Substitutions in an antibody Fv against an ArsR/SmtB family transcription factor

The target is an ArsR/SmtB family transcription factor from Neorhizobium galegae.

Target sequence: MTREFTFNAEKALARLELMSHPARYQVLEMVSGRELDVKTLVAAVGLKQSALSQHLKKLRDAGLVETRRDRQTIFYSCRDEAVGKILKTLSSLRSLRRIRS

Starting Fv, numbered sequentially along each chain: VH: DVQLQESGPSLVKPSQTLSLTCSVTGDSITHGWSSWIRKFPGNRLEYMGYVSPKWEDYYNPSLKSRISITRDTSKNQYYLDLNSVTTEDTATYYCANGIPEYWGQGTLVTVSA VL: DIVLTQSPATLSVTPGNSVSLSCRASQSVSKFLHWYQQKSHESPRLLIKFVSVLESGIPSRFSGSGSGTDFTLSINSVETEDFGMYFCQQDRSSPYTFGGGTKLEIK

This is the structural model for those sequences.
Amino acid sequence: MTREFTFNAEKALARLELMSHPARYQVLEMVSGRELDVKTLVAAVGLKQSALSQHLKKLRDAGLVETRRDRQTIFYSCRDEAVGKILKTLSSLRSLRRIRS
Amino acid sequence: DVQLQESGPSLVKPSQTLSLTCSVTGDSITHGWSSWIRKFPGNRLEYMGYVSPKWEDYYNPSLKSRISITRDTSKNQYYLDLNSVTTEDTATYYCANGIPEYWGQGTLVTVSA
Amino acid sequence: DIVLTQSPATLSVTPGNSVSLSCRASQSVSKFLHWYQQKSHESPRLLIKFVSVLESGIPSRFSGSGSGTDFTLSINSVETEDFGMYFCQQDRSSPYTFGGGTKLEIK
């Protein structure tokens, strides 16, 4: 009997590596559970469109985001459940720097 | 051209269930958060909850076991049920979608004996 | 819960002048802060999303800035149609919350 749901460390590490970049992390936070167009993502992240497009390509190629086209607009969303759980966990952590400030 | 329209009763008696429908046109409710937000007398807004197409649904803890938000994707509608209402639930109820960038026109629901 | 404190509660301004409205969060909301306008007998209208991104159809005299816990909505050269209530809202952390609002009124 083969278990198809065993933990895959390589996939988990690849996911964490992709999430570790500030721009990709912010994109994933913004599109978890909703979809946003590229113009909104570019404006909110604060990168030039070409730079953000490179990050979006990395997320897309890894299957962490998907796209939907509506006429001239492309929308991004994240359906990866592990990304969602990681984001929720990280957002619940307390910052140690707040103790001294 | 996304449009949302609330429908349901404008008067509900204490202890009853408040049931509202949001009808959505111009986009699928599966593309974002389908929310209910209410505005109390005195201009205080409360985010009641949402259903998400991909993640856990959300309910404001202050409404706990009294609230249910459900959807019918084939009708492109979603619903609010708020149980055991009191006069403190008197408010204008909005359905909303997205951030929300799309809002219904709002429906005043009065809870009184 | 993340409390959003808006100040001032009421701001009186002569049309043509510029104003800034403040929203302070009790904890960081990162860039998950949105601004709405609500005029009497109307639904809220999204003005600014994600701190600084102007919603389509909103006049360029509106702008937003800030990060983390301190946020500002600015209106350059206020027009008569701008009077009404302004709310900030965060969706970083449950429960999602709104500020108490700032009333912008004619001086």

Nothing here was measured in a lab: structures and outcomes alike are computed predictions.

In the starting design, heavy Pro53 grazes target Gly33, heavy Trp55 lies against target Ser32, Gly33, Cys78, Arg79 and Gly84, and light Ser93 has no steady contact. What do heavy Pro53Ser, heavy Trp55Thr and light Ser93Phe together mean for target engagement?

Prediction: Probably stronger engagement, and this variant becomes the working design. Light Phe93 reaches target Ser91 and Arg94. Heavy Thr55 rests on target Gly33 and Arg79, which heavy Ser53 brushes. Heavy Trp33 and Ser52 gain packing against target Gly33, and heavy Glu56 against target Lys88. The new aromatic contact may help, as may a slimmer heavy loop, but their contributions cannot be separated.

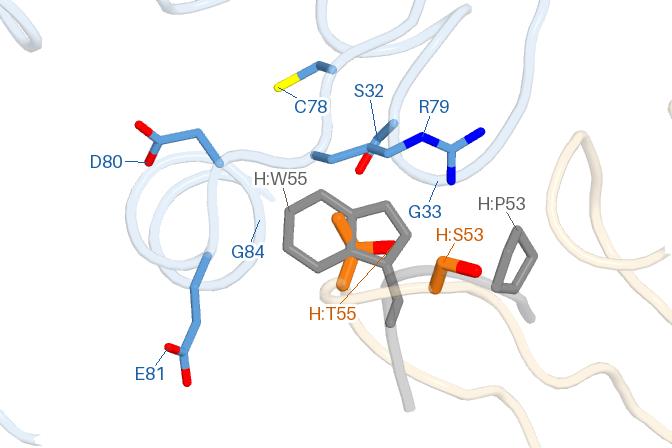
Heavy Trp55Thr and Pro53Ser near target Ser32, Gly33, Cys78 and Arg79, with old side chains gray, new ones orange and target residues blue. Dashes in these pictures mark polar contacts in a single prediction; the description keeps to bonds found in a majority of the models.

Heavy His31 hydrogen-bonds to target Arg68 and, backbone to backbone, to target Glu35. Heavy Gly32 skims target Gly33 and Arg34, while light Phe93 meets target Ser91 and Arg94. Is a variant with heavy His31Tyr, heavy Gly32Ile and light Phe93Asn worth synthesizing for tighter binding?

Prediction: No, it probably binds far worse. Heavy Tyr31 lies against target Glu35, Arg68 and Arg79 without either hydrogen bond, and heavy Ile32 and light Asn93 make only glancing contact. Both the missing bonds and the lost aromatic packing could contribute.

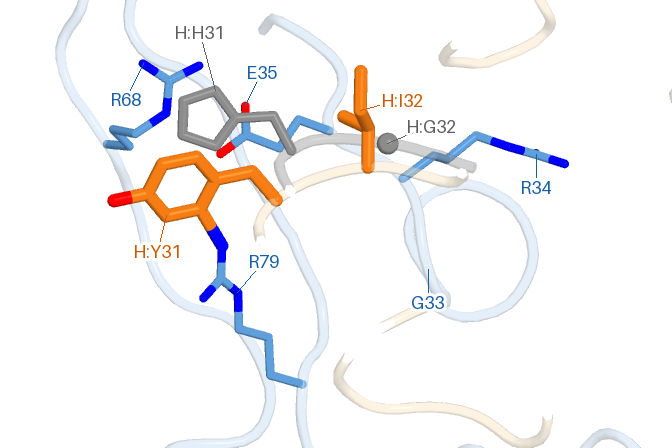
Heavy His31Tyr and Gly32Ile near target Gly33, Glu35, Arg68 and Arg79.

Light Phe50, in CDR-L2, sits against target Met30, Leu36, Thr40 and Ala44. Could you tell me whether light Phe50Gly improves affinity?

Prediction: No, computed affinity drops sharply. The variant cannot be placed reliably on the target, so its contacts are unknown. Glycine has no side chain and presumably leaves this largely nonpolar patch uncovered.

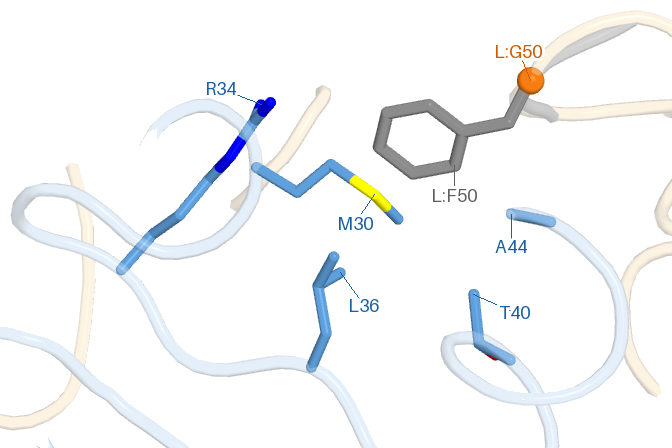
Light Phe50Gly, laid onto the working design's pose, near target Met30, Leu36, Thr40 and Ala44.

Heavy Gly32 and Gly98 both lightly touch target Arg34, and light Phe50 covers the nonpolar patch. Does a variant with heavy Gly32Arg, heavy Gly98Tyr and light Phe50Trp hold the target more tightly?

Prediction: Seemingly not; its modelled grip loosens greatly. Light Trp50 still covers the patch and, like heavy Tyr98, presses on target Arg34. Heavy Arg32 finds no steady partner, and heavy His31 and Trp33 lose hydrogen bonds to the target backbone. The combined bulk may unseat CDR-H1.

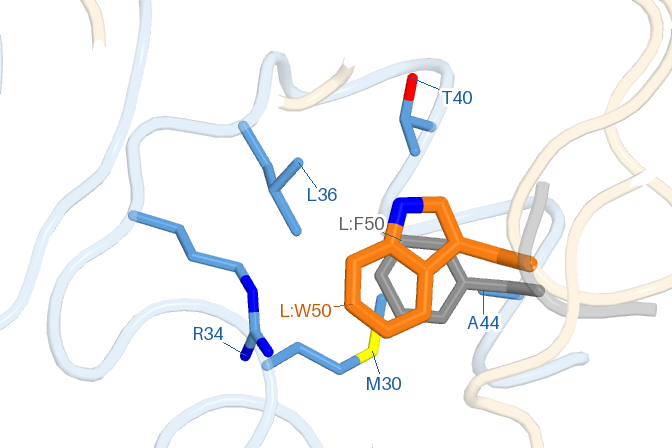
Light Phe50Trp near target Met30, Arg34, Leu36, Thr40 and Ala44.

Heavy Thr30 hydrogen-bonds through its backbone to target Arg79, heavy Ser53 brushes target Gly33 and Arg79, and light Phe50 occupies the patch. Claim: heavy Thr30Tyr, heavy Ser53Lys and light Phe50Val give a better binder than the working design. Agree or disagree?

Prediction: Disagree; it is expected to be about equal and is not kept. The pose shifts, heavy Tyr30 loses contact, and heavy His31 loses its hydrogen bonds. Heavy Lys53 forms a salt bridge with target Glu66, and new heavy-chain contacts with target Arg79 may also compensate. Light Val50 reaches the whole patch, suggesting that a ring is not always required there.

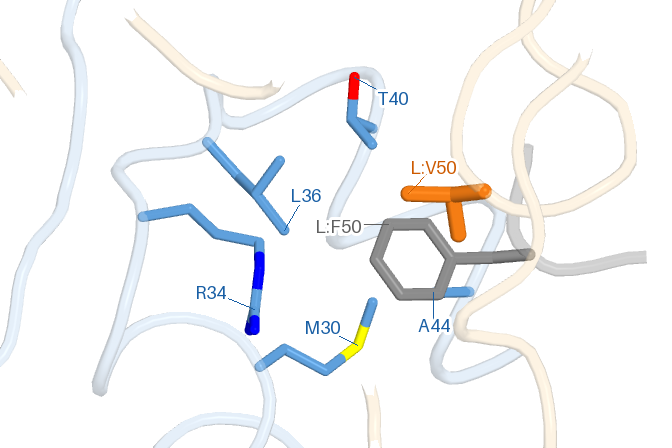
Light Phe50Val near target Met30, Leu36, Thr40 and Ala44.

Heavy Lys54 leans on target Arg79, light Phe32 rests on target Glu29 and Met30, and light Asp91 forms a salt bridge with target Arg34. Predict the consequence of heavy Lys54Gly, light Phe32Met and light Asp91Asn for affinity.

Prediction: Computed affinity decreases. All three new residues make only faint contact, and heavy Glu56 ends up near the like charge of target Glu81. Neutral asparagine cannot form the salt bridge, but reduced packing could matter as much.

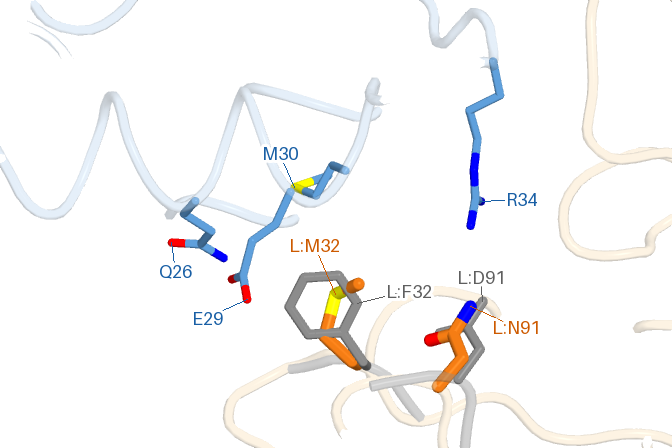
Light Phe32Met and Asp91Asn near target Glu29, Met30 and Arg34.

Heavy Ser53 skims target Gly33 and Arg79, while heavy Gly98 grazes target Arg34, the partner of light Asp91. How do heavy Ser53Tyr, heavy Gly98Glu and light Asp91Glu affect target engagement?

Prediction: Probably weaker engagement. Heavy Tyr53 lies against target Arg79, light Glu91 keeps the salt bridge, and heavy Glu98 brushes target Arg34 and Glu35. An acid near target Glu35 might be unfavorable, but the contacts offer no clear explanation.

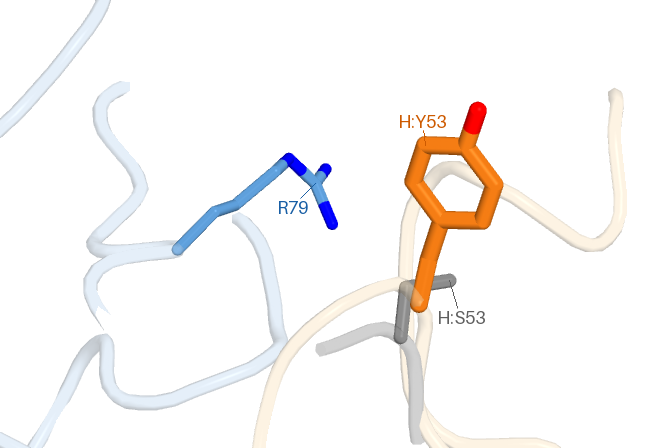
Heavy Ser53Tyr beside target Arg79.

Heavy Lys54, in CDR-H2, rests against target Arg79. Is the heavy Lys54Arg variant worth synthesizing if the goal is tighter binding?

Prediction: No, it probably binds worse. Heavy Arg54 gains salt bridges with target Glu35 and Glu66 and meets target Gly33 and Ser77, but its charge sits close to target Arg79. Repulsion, or the cost of stripping water from charged groups, may outweigh the new pairings.

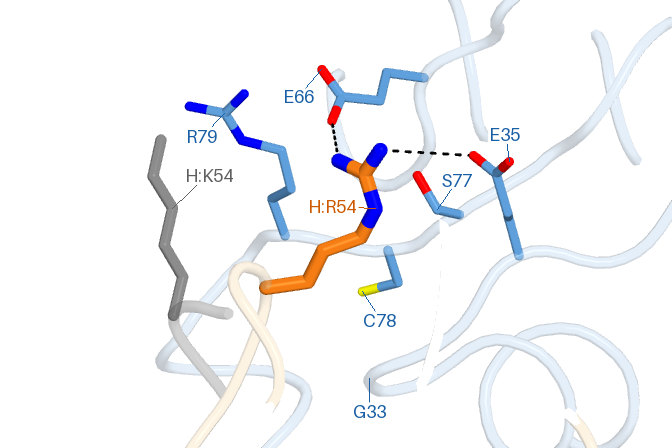
Heavy Lys54Arg near target Glu35, Glu66, Ser77 and Arg79.

Heavy Ser52 sits against target Gly33, heavy Ile99 against target Leu36, and light Ser94 just reaches target Arg94. Do heavy Ser52Gln, heavy Ile99Leu and light Ser94Asp improve affinity?

Prediction: No, modelled affinity falls steeply. Heavy Gln52 stays on target Gly33, heavy Leu99 moves to target Arg34, and light Asp94 has no steady contact. Heavy His31 loses its backbone bond, and heavy Thr55 and Glu56 lose packing. Crowding near target Gly33 and withdrawal from target Leu36 are both plausible causes.

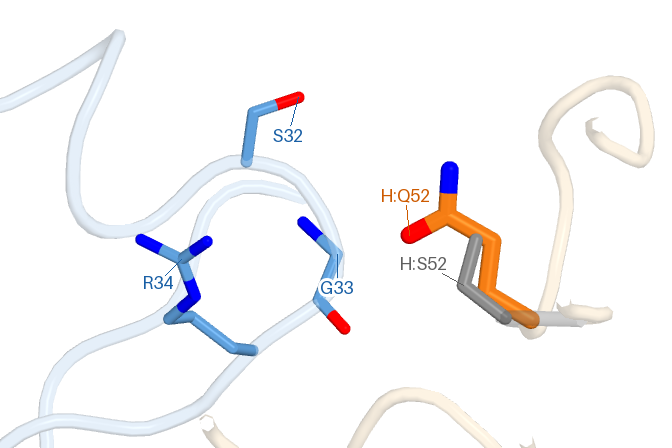
Heavy Ser52Gln near target Ser32, Gly33 and Arg34.

Light Lys49, a framework residue, hydrogen-bonds to target Thr40, light Phe50 covers the nonpolar patch, and light Ser94 grazes target Arg94. Does a variant with light Lys49Arg, Phe50Ile and Ser94Thr hold on more tightly?

Prediction: Seemingly not; its computed grip is much looser. Light Arg49 touches target Thr40 without the hydrogen bond, light Ile50 misses target Ala44, and light Thr94 has no lasting contact. The pose shifts, giving heavy Asp1 and Asp27 salt bridges with target Arg71 and Arg68, respectively, while heavy His31 loses its hydrogen bonds. The new pairings apparently fail to offset the disruption.

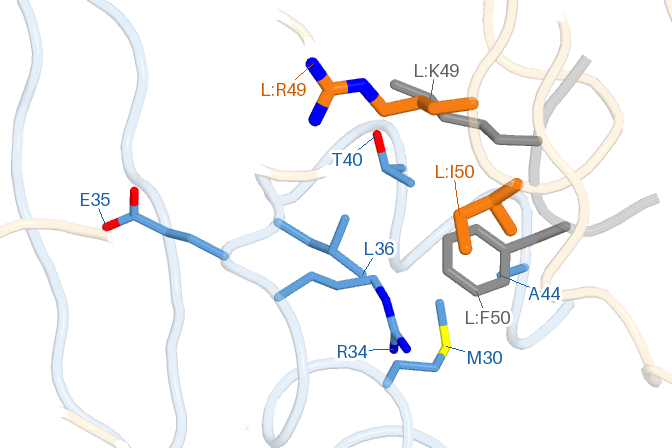
Light Phe50Ile and Lys49Arg near target Met30, Leu36, Thr40 and Ala44.

Heavy His31, in CDR-H1, both touches and hydrogen-bonds to target Glu35 and Arg68. Claim: the heavy His31Arg variant binds better than the working design. Agree or disagree?

Prediction: Disagree; expected binding is about equal, so histidine stays. Heavy Arg31 keeps the packing and the backbone bond with target Glu35, but meets target Arg68 as a like charge with no hydrogen bond. That side-chain bond therefore seems dispensable.

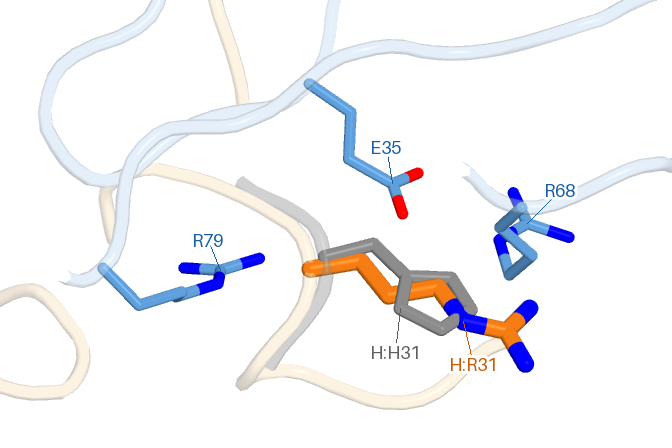
Heavy His31Arg near target Glu35, Arg68 and Arg79.

Heavy Trp33, also in CDR-H1, lies over target Gly33 and Arg34 and hydrogen-bonds to the backbone of target Ser32. What is the effect of heavy Trp33Tyr on affinity?

Prediction: Modelled affinity decreases. Heavy Tyr33 keeps the packing but not the hydrogen bond, while heavy His31 leaves target Glu35 and heavy Ser52 loses its packing against target Gly33. The larger indole may help seat the neighboring residues on this target loop.

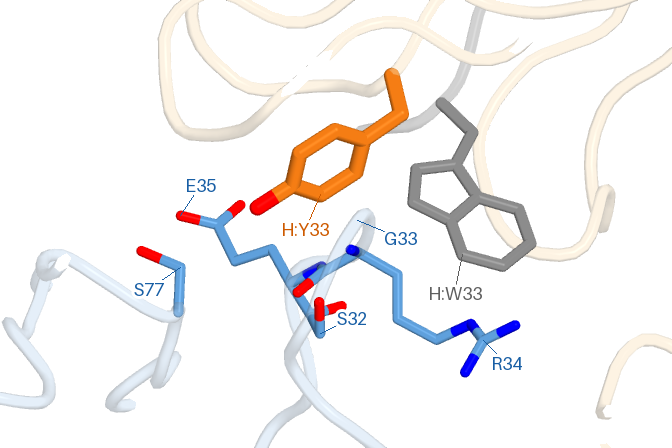
Heavy Trp33Tyr near target Ser32, Gly33, Arg34 and Glu35.

Light Phe32, in CDR-L1, rests on Glu29 and Met30 in a target helix. Predict the consequence of light Phe32Leu for target engagement.

Prediction: Probably weaker engagement. Light Leu32 keeps target Glu29 but loses target Met30, and several heavy-chain contacts rearrange. Aromatic rings pair well with methionine, and the ring's reach may be what both leucine and the earlier methionine lack here.

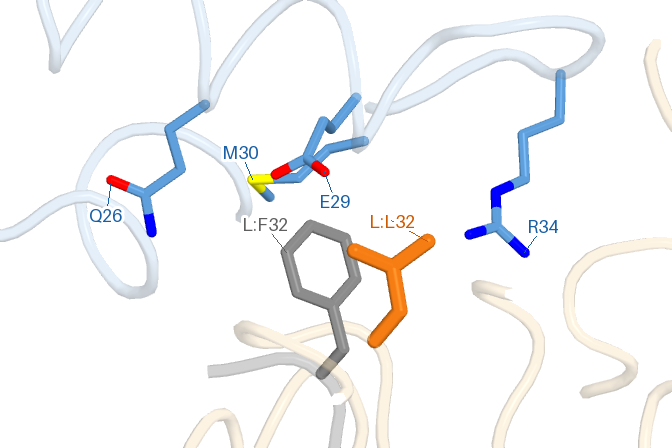
Light Phe32Leu near target Gln26, Glu29, Met30 and Arg34.

Heavy Thr55, in CDR-H2, touches target Gly33 and Arg79. Is heavy Thr55Ser worth synthesizing for tighter binding?

Prediction: Probably not; computed binding looks unchanged, and threonine stays. Heavy Ser55 exchanges that packing for a hydrogen bond to target Ser32, apparently an even trade.

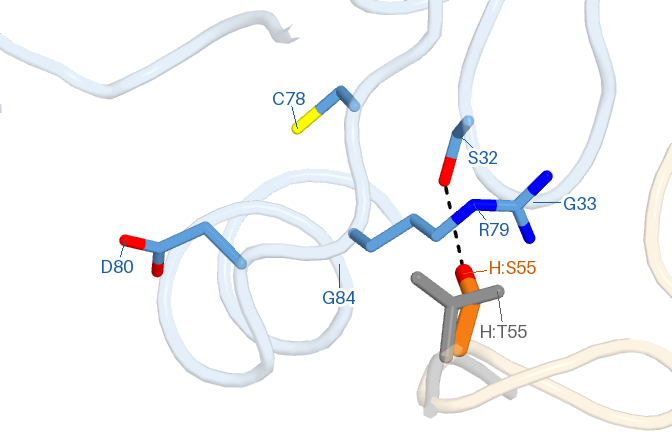
Heavy Thr55Ser near target Ser32, Gly33 and Arg79.

Heavy Asp27 brushes target Arg68, while light Asp91 and Arg92 form salt bridges with target Arg34 and Glu29, respectively. Could you say whether heavy Asp27Pro, light Asp91Asn and light Arg92Lys improve affinity?

Prediction: No, expected affinity drops a long way. Light Lys92 keeps its salt bridge, light Asn91 offers target Arg34 only a backbone hydrogen bond, and heavy Pro27 makes no steady contact. Heavy His31 and Trp33 lose their bonds to the target backbone. The missing charge pair, a proline-altered CDR-H1, or both may be responsible.

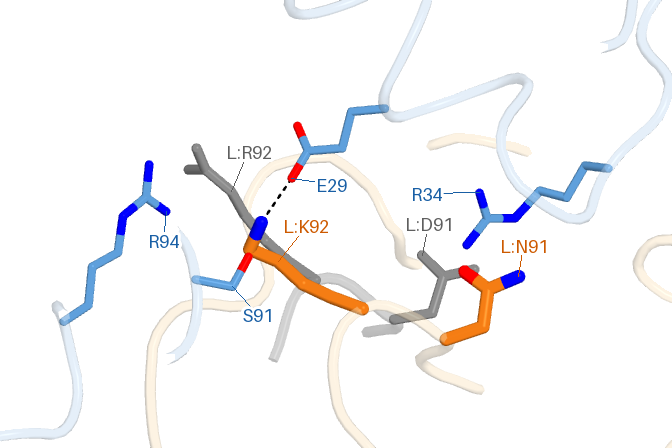
Light Arg92Lys and Asp91Asn near target Glu29 and Arg34.

Light Lys31, in CDR-L1, hydrogen-bonds to the backbone of target Ala44. Does the light Lys31Val variant hold the target more tightly?

Prediction: Seemingly yes, and it becomes the working design. Light Val31 only skims target Gln26 and Ala44. Heavy Thr55 gains a hydrogen bond to the backbone of target Gly33, while light Lys49 loses its bond to target Thr40 and light Val53 leaves target Ala43 and Ala44. These contacts do not readily explain the gain, though valine may avoid the cost of confining a flexible, charged side chain.

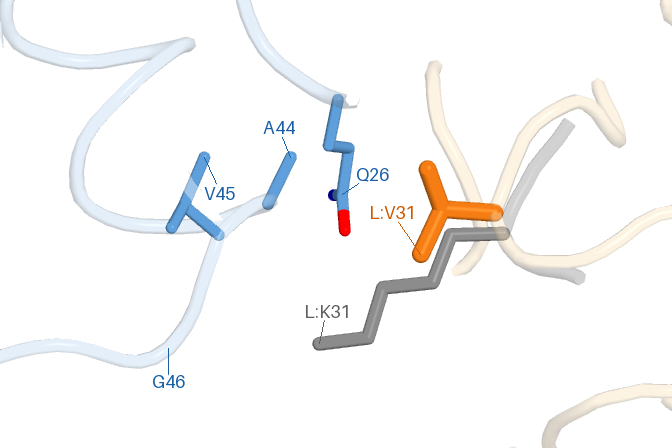
Light Lys31Val near target Gln26, Ala44, Val45 and Gly46.

With light Val31 in place, heavy Trp33 still covers target Gly33 and Arg34 and bonds to the backbone of target Ser32. Claim: heavy Trp33Tyr now gives a better binder than the working design. Agree or disagree?

Prediction: Disagree; it is expected to bind worse. This time heavy Tyr33 keeps the hydrogen bond as well as the packing, so losing that bond cannot explain both results. Heavy Ser52 again loses its packing against target Gly33, and heavy Thr30 and Ser53 lose contacts with target Arg79. Tryptophan's shape is the likelier advantage.

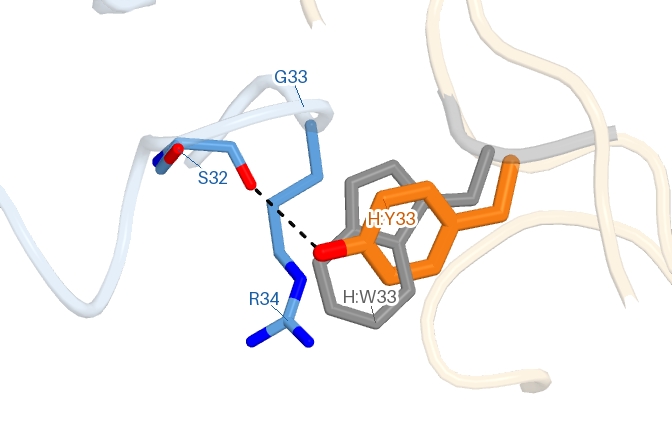
Heavy Trp33Tyr near target Ser32, Gly33 and Arg34.

The best design overall carries heavy Pro53Ser and Trp55Thr with light Lys31Val and Ser93Phe. It is predicted to bind far better than the start, and its interface is modelled with confidence.

Final Fv: VH: DVQLQESGPSLVKPSQTLSLTCSVTGDSITHGWSSWIRKFPGNRLEYMGYVSSKTEDYYNPSLKSRISITRDTSKNQYYLDLNSVTTEDTATYYCANGIPEYWGQGTLVTVSA VL: DIVLTQSPATLSVTPGNSVSLSCRASQSVSVFLHWYQQKSHESPRLLIKFVSVLESGIPSRFSGSGSGTDFTLSINSVETEDFGMYFCQQDRFSPYTFGGGTKLEIK

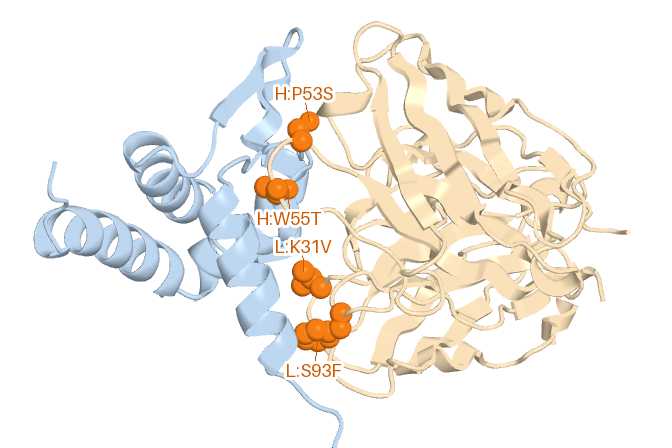
The whole final complex, with the target pale blue, the binder pale orange and side chains that differ from the start as orange spheres.

What does this target want from a binder? The predictions favor a close fit around its loop from Ser32 to Leu36 and nonpolar cover on the helical surface beside it. Single substitutions support tryptophan at heavy 33, phenylalanine at light 32 and a hydrophobic side chain at light 50, where phenylalanine is retained and valine is tolerated in one combination. They also favor valine over lysine at light 31, and accept threonine or serine at heavy 55 and histidine or arginine at heavy 31.

Less certainly, because the evidence comes from combined substitutions, the predictions favor an acid at light 91 facing target Arg34, isoleucine at heavy 99 on target Leu36, and phenylalanine at light 93 against target Ser91 and Arg94. Light Arg92 pairs with target Glu29, though removing its charge is untested. The predictions argue against glycine at light 50, arginine at heavy 54 beside target Arg79 and, tentatively, large side chains at heavy 32, 52 and 98. Extra salt bridges alone are no assurance of better predicted binding.